# Changes to a minibinder against the thiamine biosynthesis protein ThiS

The target was ThiS from Paraglaciecola, a small sulfur carrier in thiamine biosynthesis. Its binding site comprised a face of beta strands, adjoining loops and a short helix.

Target sequence: MITIQFNGEPHQLKAQALPEVLLELGAPQMCAVAVNGQFVPKNEHNSVILQDADSLDAFTPMQGG

Starting binder, 85 residues: DDDRRLVRKLQRILRKLIRLFREFFKEEEKKKKGHHHHHHEVIELIKAVESLAKAASKSKNENIIEMAEFAARLAKQLARRLAAA

Structure prediction before any mutation:
Amino acid sequence: MITIQFNGEPHQLKAQALPEVLLELGAPQMCAVAVNGQFVPKNEHNSVILQDADSLDAFTPMQGG
Amino acid sequence: DDDRRLVRKLQRILRKLIRLFREFFKEEEKKKKGHHHHHHEVIELIKAVESLAKAASKSKNENIIEMAEFAARLAKQLARRLAAA
Repeated sequence: MITIQFNGEPHQLKAQALPEVLLELGAPQMCAVAVNGQFVPKNEHNSVILQDADSLDAFTPMQGG
Repeated sequence: DDDRRLVRKLQRILRKLIRLFREFFKEEEKKKKGHHHHHHEVIELIKAVESLAKAASKSKNENIIEMAEFAARLAKQLARRLAAA
């Protein structure tokens, strides 16, 4: 398990691969993602592995807009 | 090369947009207005995004186009939140 900052809040995760992390967090498929402040294009999601204490920013709050 | 400069500028602007958007969300959740200094920064970032998005739309690099489209969507949503405030 790892602990990441998701939109500024700590979350414990079983997954580390970015697509699986997004599914575990319930993030929309079309959400925009930045890891440690760097934008990750959709075609690079499969190559991103999160580490403990990483910061993940996604726009799940945008589902209200 | 031009694409590398565009990527660096877009990443820098996206980092700022993401941070501001997250702070807007947190302040909206708490019903708090503590970001009046950020209004000028948001306006400047919106203008910068629009300019960079036009330049990026001419790129053949799909990742640059995706990055620029995302930045434009963020800037539009921030502009809507500023107008609603």

The binder used its first and third helices to cover target Phe39 and Phe59, while binder Arg22 formed a salt bridge with target Asp57. All structures and effects described here came from computation, not experiment. Each step modified the parent sequence, meaning the best design up to that point.

## Lysine 26 to methionine, phenylalanine 70 to histidine

Predicted affinity fell sharply, and the binder could not be placed reliably. Binder Lys26 had made no lasting contact, whereas Phe70 had rested against target Ala32, Phe39 and Phe59. Histidine's polar ring may have been costly to bury there.

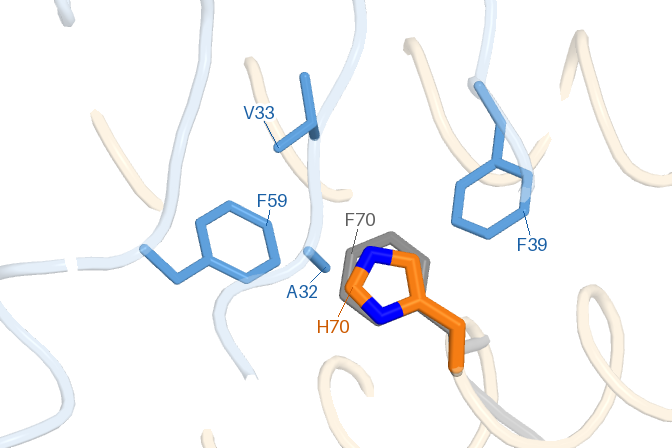
Phenylalanine 70 (gray) to histidine (orange), overlaid on the parent pose, with target Ala32, Phe39 and Phe59 (blue). Only one of the repeated predictions is pictured each time, with dashes for its possible hydrogen bonds; the text follows the consensus of the predictions, so the two can differ.

## Lysine 26 to methionine, histidine 36 to arginine

This pair was predicted to be harmless, but was not kept. Binder Met26 only grazed target Asn7 and Gly8, and position 36 stayed out of the interface. Tolerance of Met26 here pointed to His70 as the likely problem in the previous step.

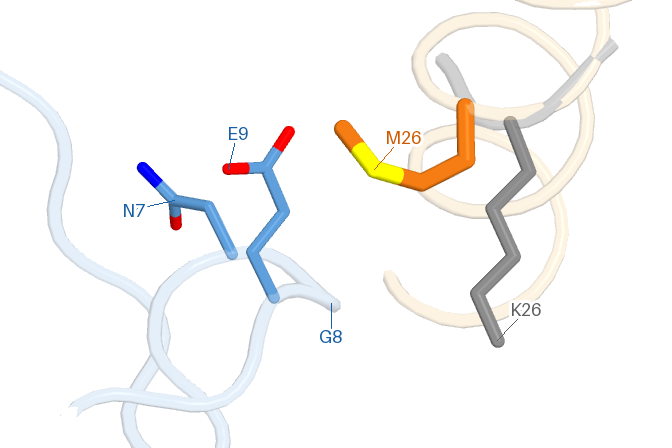
Lysine 26 to methionine, overlaid on the new pose, with target Asn7, Gly8 and Glu9.

## Arginine 15 to tryptophan, phenylalanine 25 to asparagine

Predicted affinity held level, and the parent sequence stayed. Binder Trp15 retained arginine's contact with target Gly37 and added a hydrogen bond to its backbone, while previously unengaged position 25 bonded to the backbone of target Asn7. Such bonds compete with water, which may have limited their value.

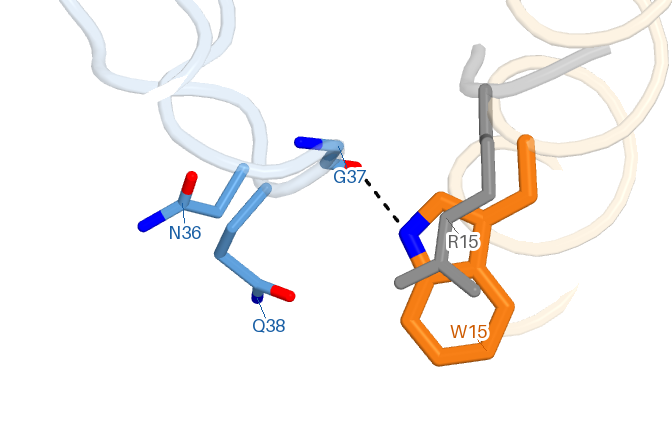
Arginine 15 to tryptophan beside target Asn36, Gly37 and Gln38.

## Leucine 14 to arginine, glutamate 66 to isoleucine

These changes were predicted to weaken binding greatly, and no dependable complex emerged. Both original side chains had touched target Phe39, and binder Glu66 had also met target Pro41 and hydrogen-bonded to the Lys42 backbone. Either a buried charge or the lost bond could have been responsible.

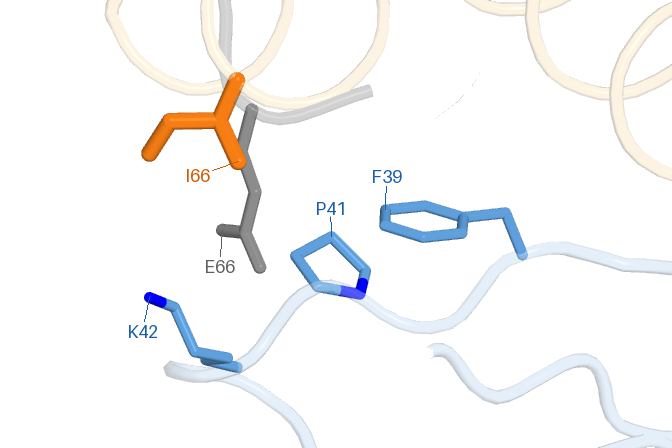
Glutamate 66 to isoleucine, overlaid on the parent pose, with target Phe39, Pro41 and Lys42.

## Arginine 15 to valine, lysine 26 to arginine

There was little difference in predicted affinity, so neither change was retained. The shorter binder Val15 scarcely reached target Gly37, and binder Arg26 merely brushed target Gly8. Both positions appeared to be tolerant parts of the rim.

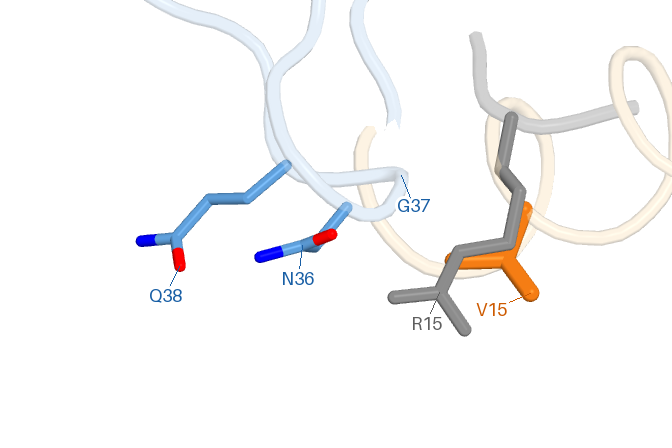
Arginine 15 to valine beside target Asn36, Gly37 and Gln38.

## Isoleucine 18 to phenylalanine

Predicted affinity rose greatly, and this variant became the parent sequence. Isoleucine had contacted only target Asp57 and Phe59. With a shift in the binder's pose, phenylalanine also reached target Ala32, Val33, Ala34 and Phe39. Its broad ring probably filled the hydrophobic space above the small alanines, between the target's two aromatic side chains.

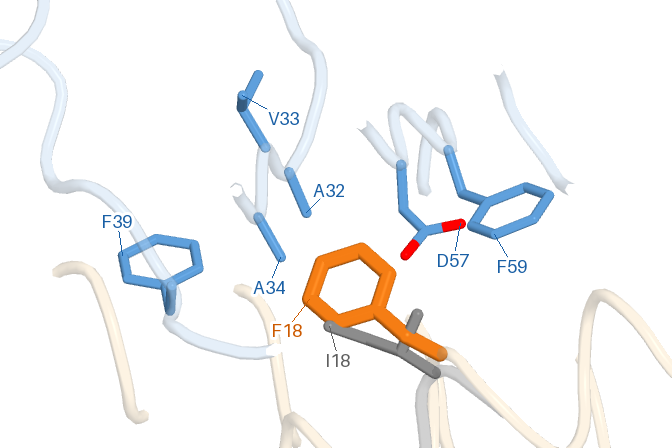
Isoleucine 18 to phenylalanine among target Ala32, Val33, Ala34, Phe39, Asp57 and Phe59.

## Phenylalanine 21 to isoleucine, arginine 80 to serine

A large decrease in predicted affinity followed. Binder Ile21 still met target Phe59, but binder Phe18 lost target Ala32 and Val33. Binder position 80 gave up only a faint contact with target Gln63, making position 21 the likelier cause.

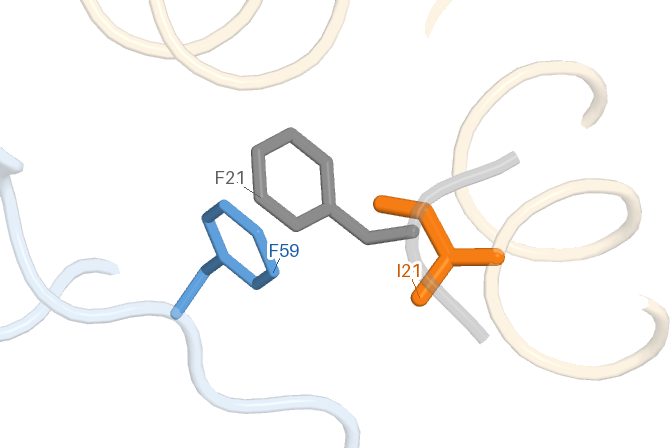
Phenylalanine 21 to isoleucine beside target Phe59.

## Arginine 15 to histidine, arginine 22 to glutamate

The combination was predicted to be very harmful, leaving no trustworthy binding arrangement. Binder Arg15 had hydrogen-bonded to target Gly37, and binder Arg22 had paired with target Asp57. Position 15 had tolerated other replacements, so the main suspect was the exchange of that salt bridge for two facing negative charges.

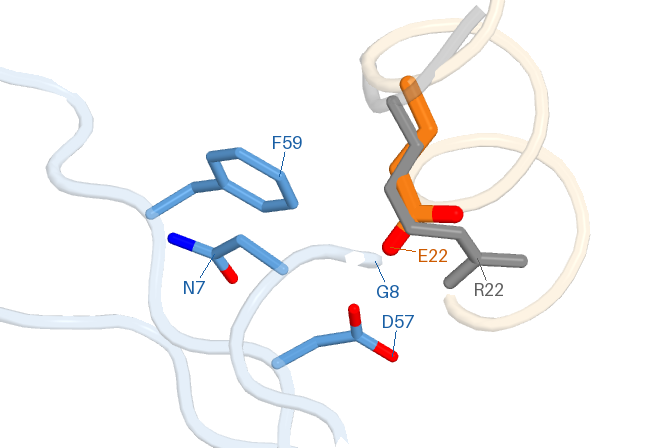
Arginine 22 to glutamate, overlaid on the parent pose, with target Asn7, Asp57 and Phe59.

## Phenylalanine 18 to valine, leucine 74 to methionine

Predicted affinity fell steeply. Of the ring's former partners, binder Val18 kept only target Asp57. The pose shifted, binder position 74 moved from target Pro61 to Phe59, and binder Gln11 lost its hold on target Phe39. Valine was probably too small for the space, although it was not tested alone.

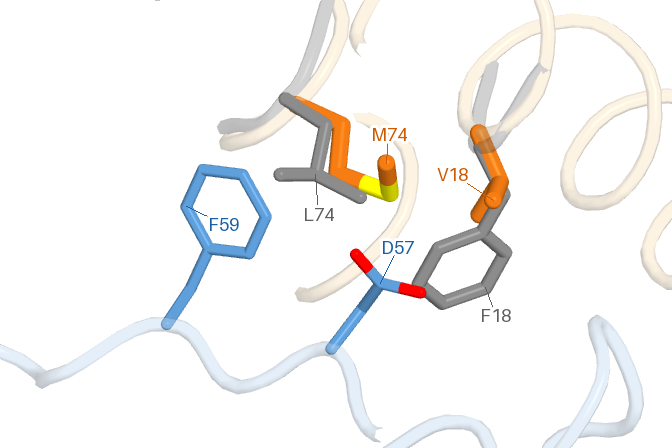
Phenylalanine 18 to valine and leucine 74 to methionine, overlaid on the new pose, with target Asp57 and Phe59.

## Phenylalanine 70 to leucine

This change was predicted to be harmless, though it was not adopted. Leucine lost target Cys31 but preserved the packing against Ala32, Phe39 and Pro61. In this background the binder apparently needed no aromatic ring at position 70.

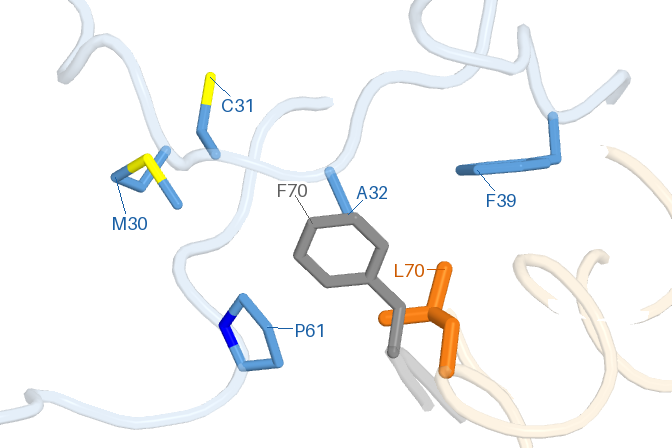
Phenylalanine 70 to leucine with target Cys31, Ala32, Phe39 and Pro61.

## Phenylalanine 21 to histidine, arginine 22 to leucine

Binding was predicted to weaken severely. Neither new side chain engaged the target consistently, so their packing against target Phe59 and the salt bridge to Asp57 disappeared. Binder Phe18 also lost target Ala32 and Val33. The two changes' contributions could not be separated.

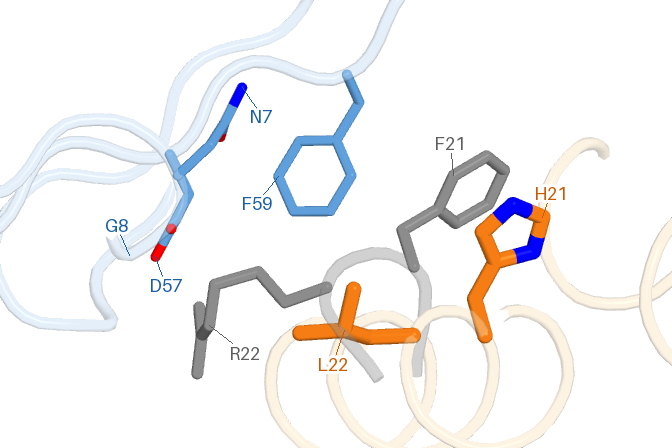
Phenylalanine 21 to histidine and arginine 22 to leucine, with target Asn7, Asp57 and Phe59.

## Phenylalanine 21 to isoleucine alone

Predicted affinity decreased greatly, even with binder Arg80 intact. Isoleucine maintained contact with target Phe59, yet binder Phe18 lost target Ala32, Val33 and Phe39. Position 21 therefore seemed to influence how the ring one helical turn away was seated.

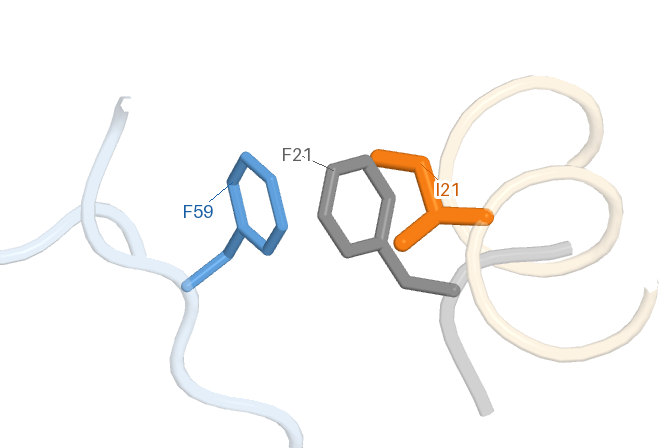
The single change of phenylalanine 21 to isoleucine, with target Phe59.

## Phenylalanine 18 to tryptophan, arginine 80 to glycine

This step was predicted to be harmful. Despite its size, binder Trp18 retained only target Ala34 and Phe59, suggesting that the indole fitted less well than phenylalanine. Binder Gly80 lost a marginal contact with target Gln63 and might also have destabilized its own helix.

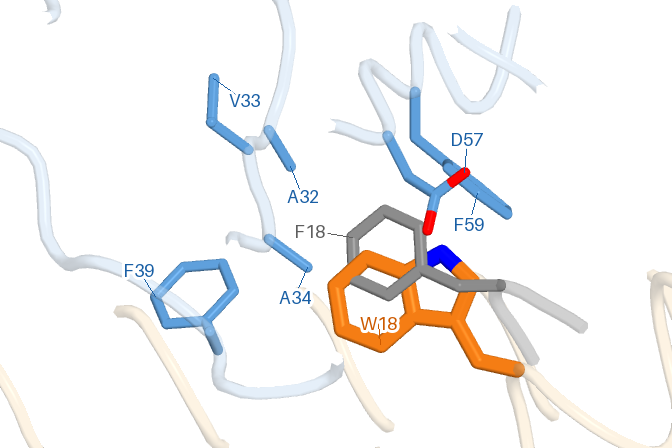
Phenylalanine 18 to tryptophan among target Ala32, Ala34, Phe39 and Phe59.

## Glutamate 29 to arginine, phenylalanine 70 to threonine

Predicted affinity increased, and both changes entered the parent sequence. Binder Glu29 had placed a negative charge near target Glu9, and arginine turned that arrangement into a salt bridge. Binder Thr70 kept only target Phe39 from the ring's contacts. The charge reversal was the more plausible source of the gain, but no variant isolated it.

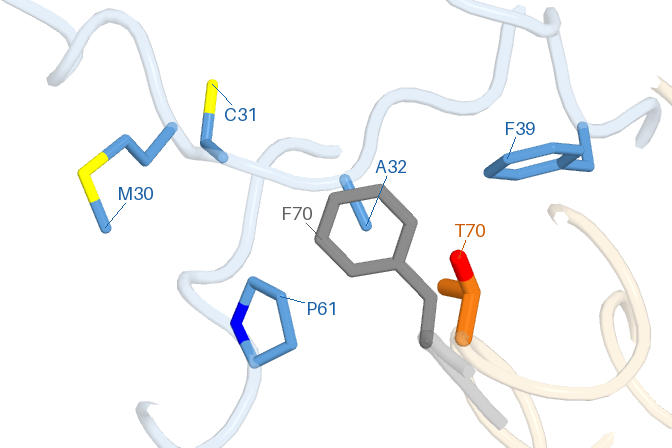
Phenylalanine 70 to threonine with target Cys31, Ala32, Phe39 and Pro61.

## Phenylalanine 21 to leucine, phenylalanine 25 to threonine

Together these were predicted to strengthen binding, and both were carried forward. Both rings had lain against target Phe59; binder Leu21 still did, while Thr25 hardly touched it. The contacts did not explain the gain. Leucine branches farther from the backbone than isoleucine and may have suited the helix better, although the surrounding sequence also differed.

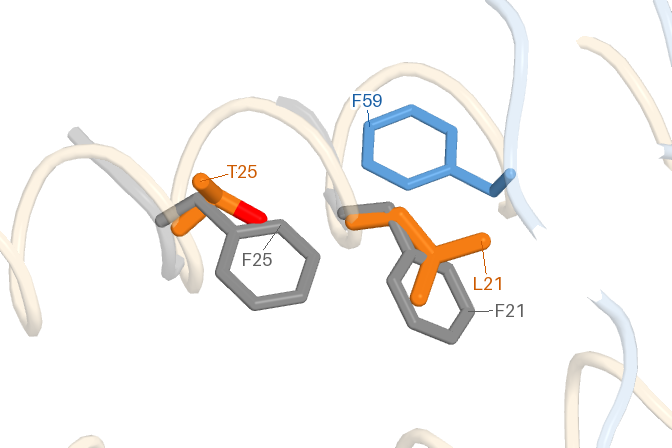
Phenylalanine 21 to leucine and phenylalanine 25 to threonine, with target Phe59.

## Glutamine 77 to asparagine

Predicted affinity was essentially unchanged, and glutamine stayed. Either amide hydrogen-bonded to the backbone of target Thr60, so the difference in length seemed unimportant.

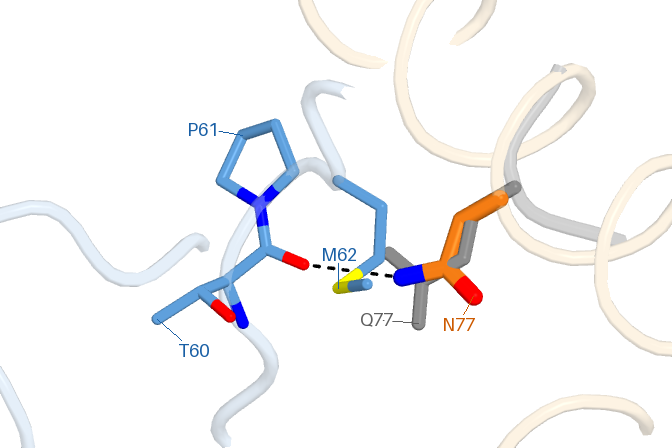
Glutamine 77 to asparagine beside target Thr60, Pro61 and Met62.

## Arginine 73 to methionine, lysine 76 to alanine

The pair was predicted to be harmless and was left behind. Binder Met73 lay against target Pro61 as arginine had, suggesting that this contact needed no charge. Binder Ala76 lost only a glancing contact with target Met62.

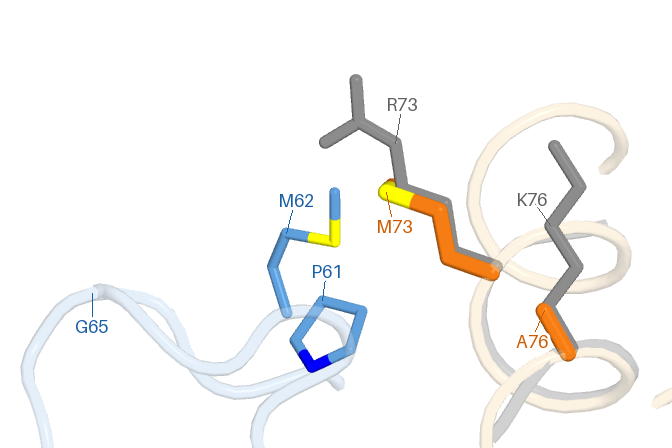
Arginine 73 to methionine and lysine 76 to alanine, with target Pro61, Met62 and Gly65.

## Glutamine 11 to leucine, phenylalanine 18 to methionine

Predicted affinity fell by a wide margin. Binder Leu11 could not reproduce glutamine's hydrogen bond to the backbone of target Phe39, and binder Met18 reached only target Phe59 and Thr60. The pose shifted, taking binder positions 11 and 14 from target Phe39 to Phe59, and the salt bridge to target Asp57 broke. Either change could have displaced the helix.

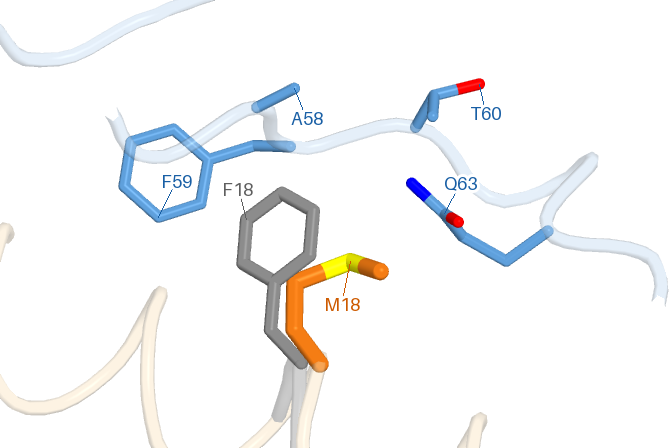
Phenylalanine 18 to methionine, overlaid on the new pose, with target Ala58, Phe59 and Thr60.

## Leucine 74 to valine, lysine 76 to tyrosine

These changes were predicted to weaken binding. Binder Val74 met target Phe59 instead of Pro61, and binder Tyr76 found no stable partner. Binder Arg73 also lost target Pro61, and binder Gln77 its hydrogen bond to target Thr60, suggesting a poorer fit of the third helix along this loop.

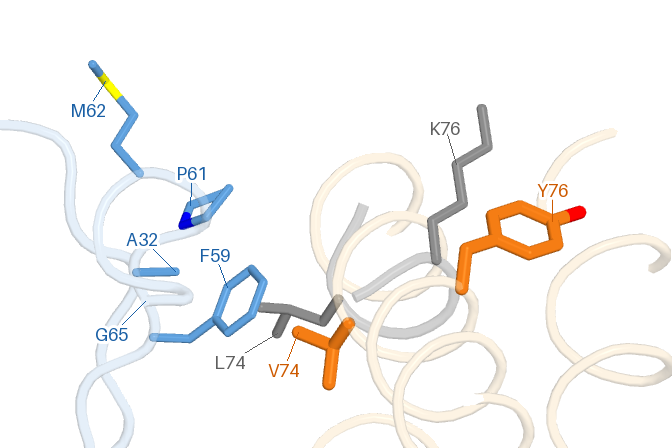
Leucine 74 to valine and lysine 76 to tyrosine, with target Phe59, Pro61 and Met62.

## The resulting design and what the target favored

The best design carried isoleucine 18 to phenylalanine, phenylalanine 21 to leucine, phenylalanine 25 to threonine, glutamate 29 to arginine and phenylalanine 70 to threonine. Its predicted affinity was far above that of the starting binder, and its interface was modelled with confidence.

Final binder: DDDRRLVRKLQRILRKLFRLLREFTKEERKKKKGHHHHHHEVIELIKAVESLAKAASKSKNENIIEMAETAARLAKQLARRLAAA

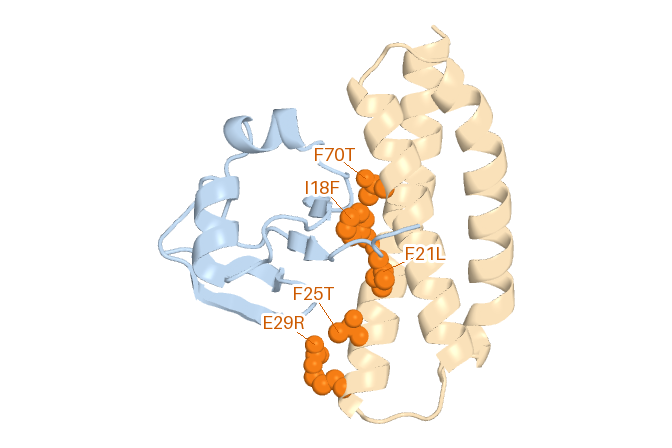
The final complex, with the target pale blue, the binder pale orange and side chains that differ from the start as orange spheres.

Above all, the predictions favored phenylalanine at binder position 18, covering target Ala32 to Ala34 between Phe39 and Phe59. Beside it, they favored leucine or phenylalanine at binder position 21, and arginines at 22 and 29 opposite target Asp57 and Glu9. The best design also preserved binder Gln11, Leu14 and Glu66 around target Phe39, and binder Leu74 and an amide at 77 along target Pro61 and Thr60, combining nonpolar packing with hydrogen bonds to the target backbone.

Binder positions 15, 25, 26 and 73 allowed more variety, and position 70 accommodated leucine or threonine but apparently not histidine. The clearest change to avoid was isoleucine at 21. Paired changes also argued against smaller, more flexible or bulkier side chains at 18, against removing the positive charge at 22, and against replacing Gln11 or Glu66 with nonpolar residues or Leu14 with a charged one.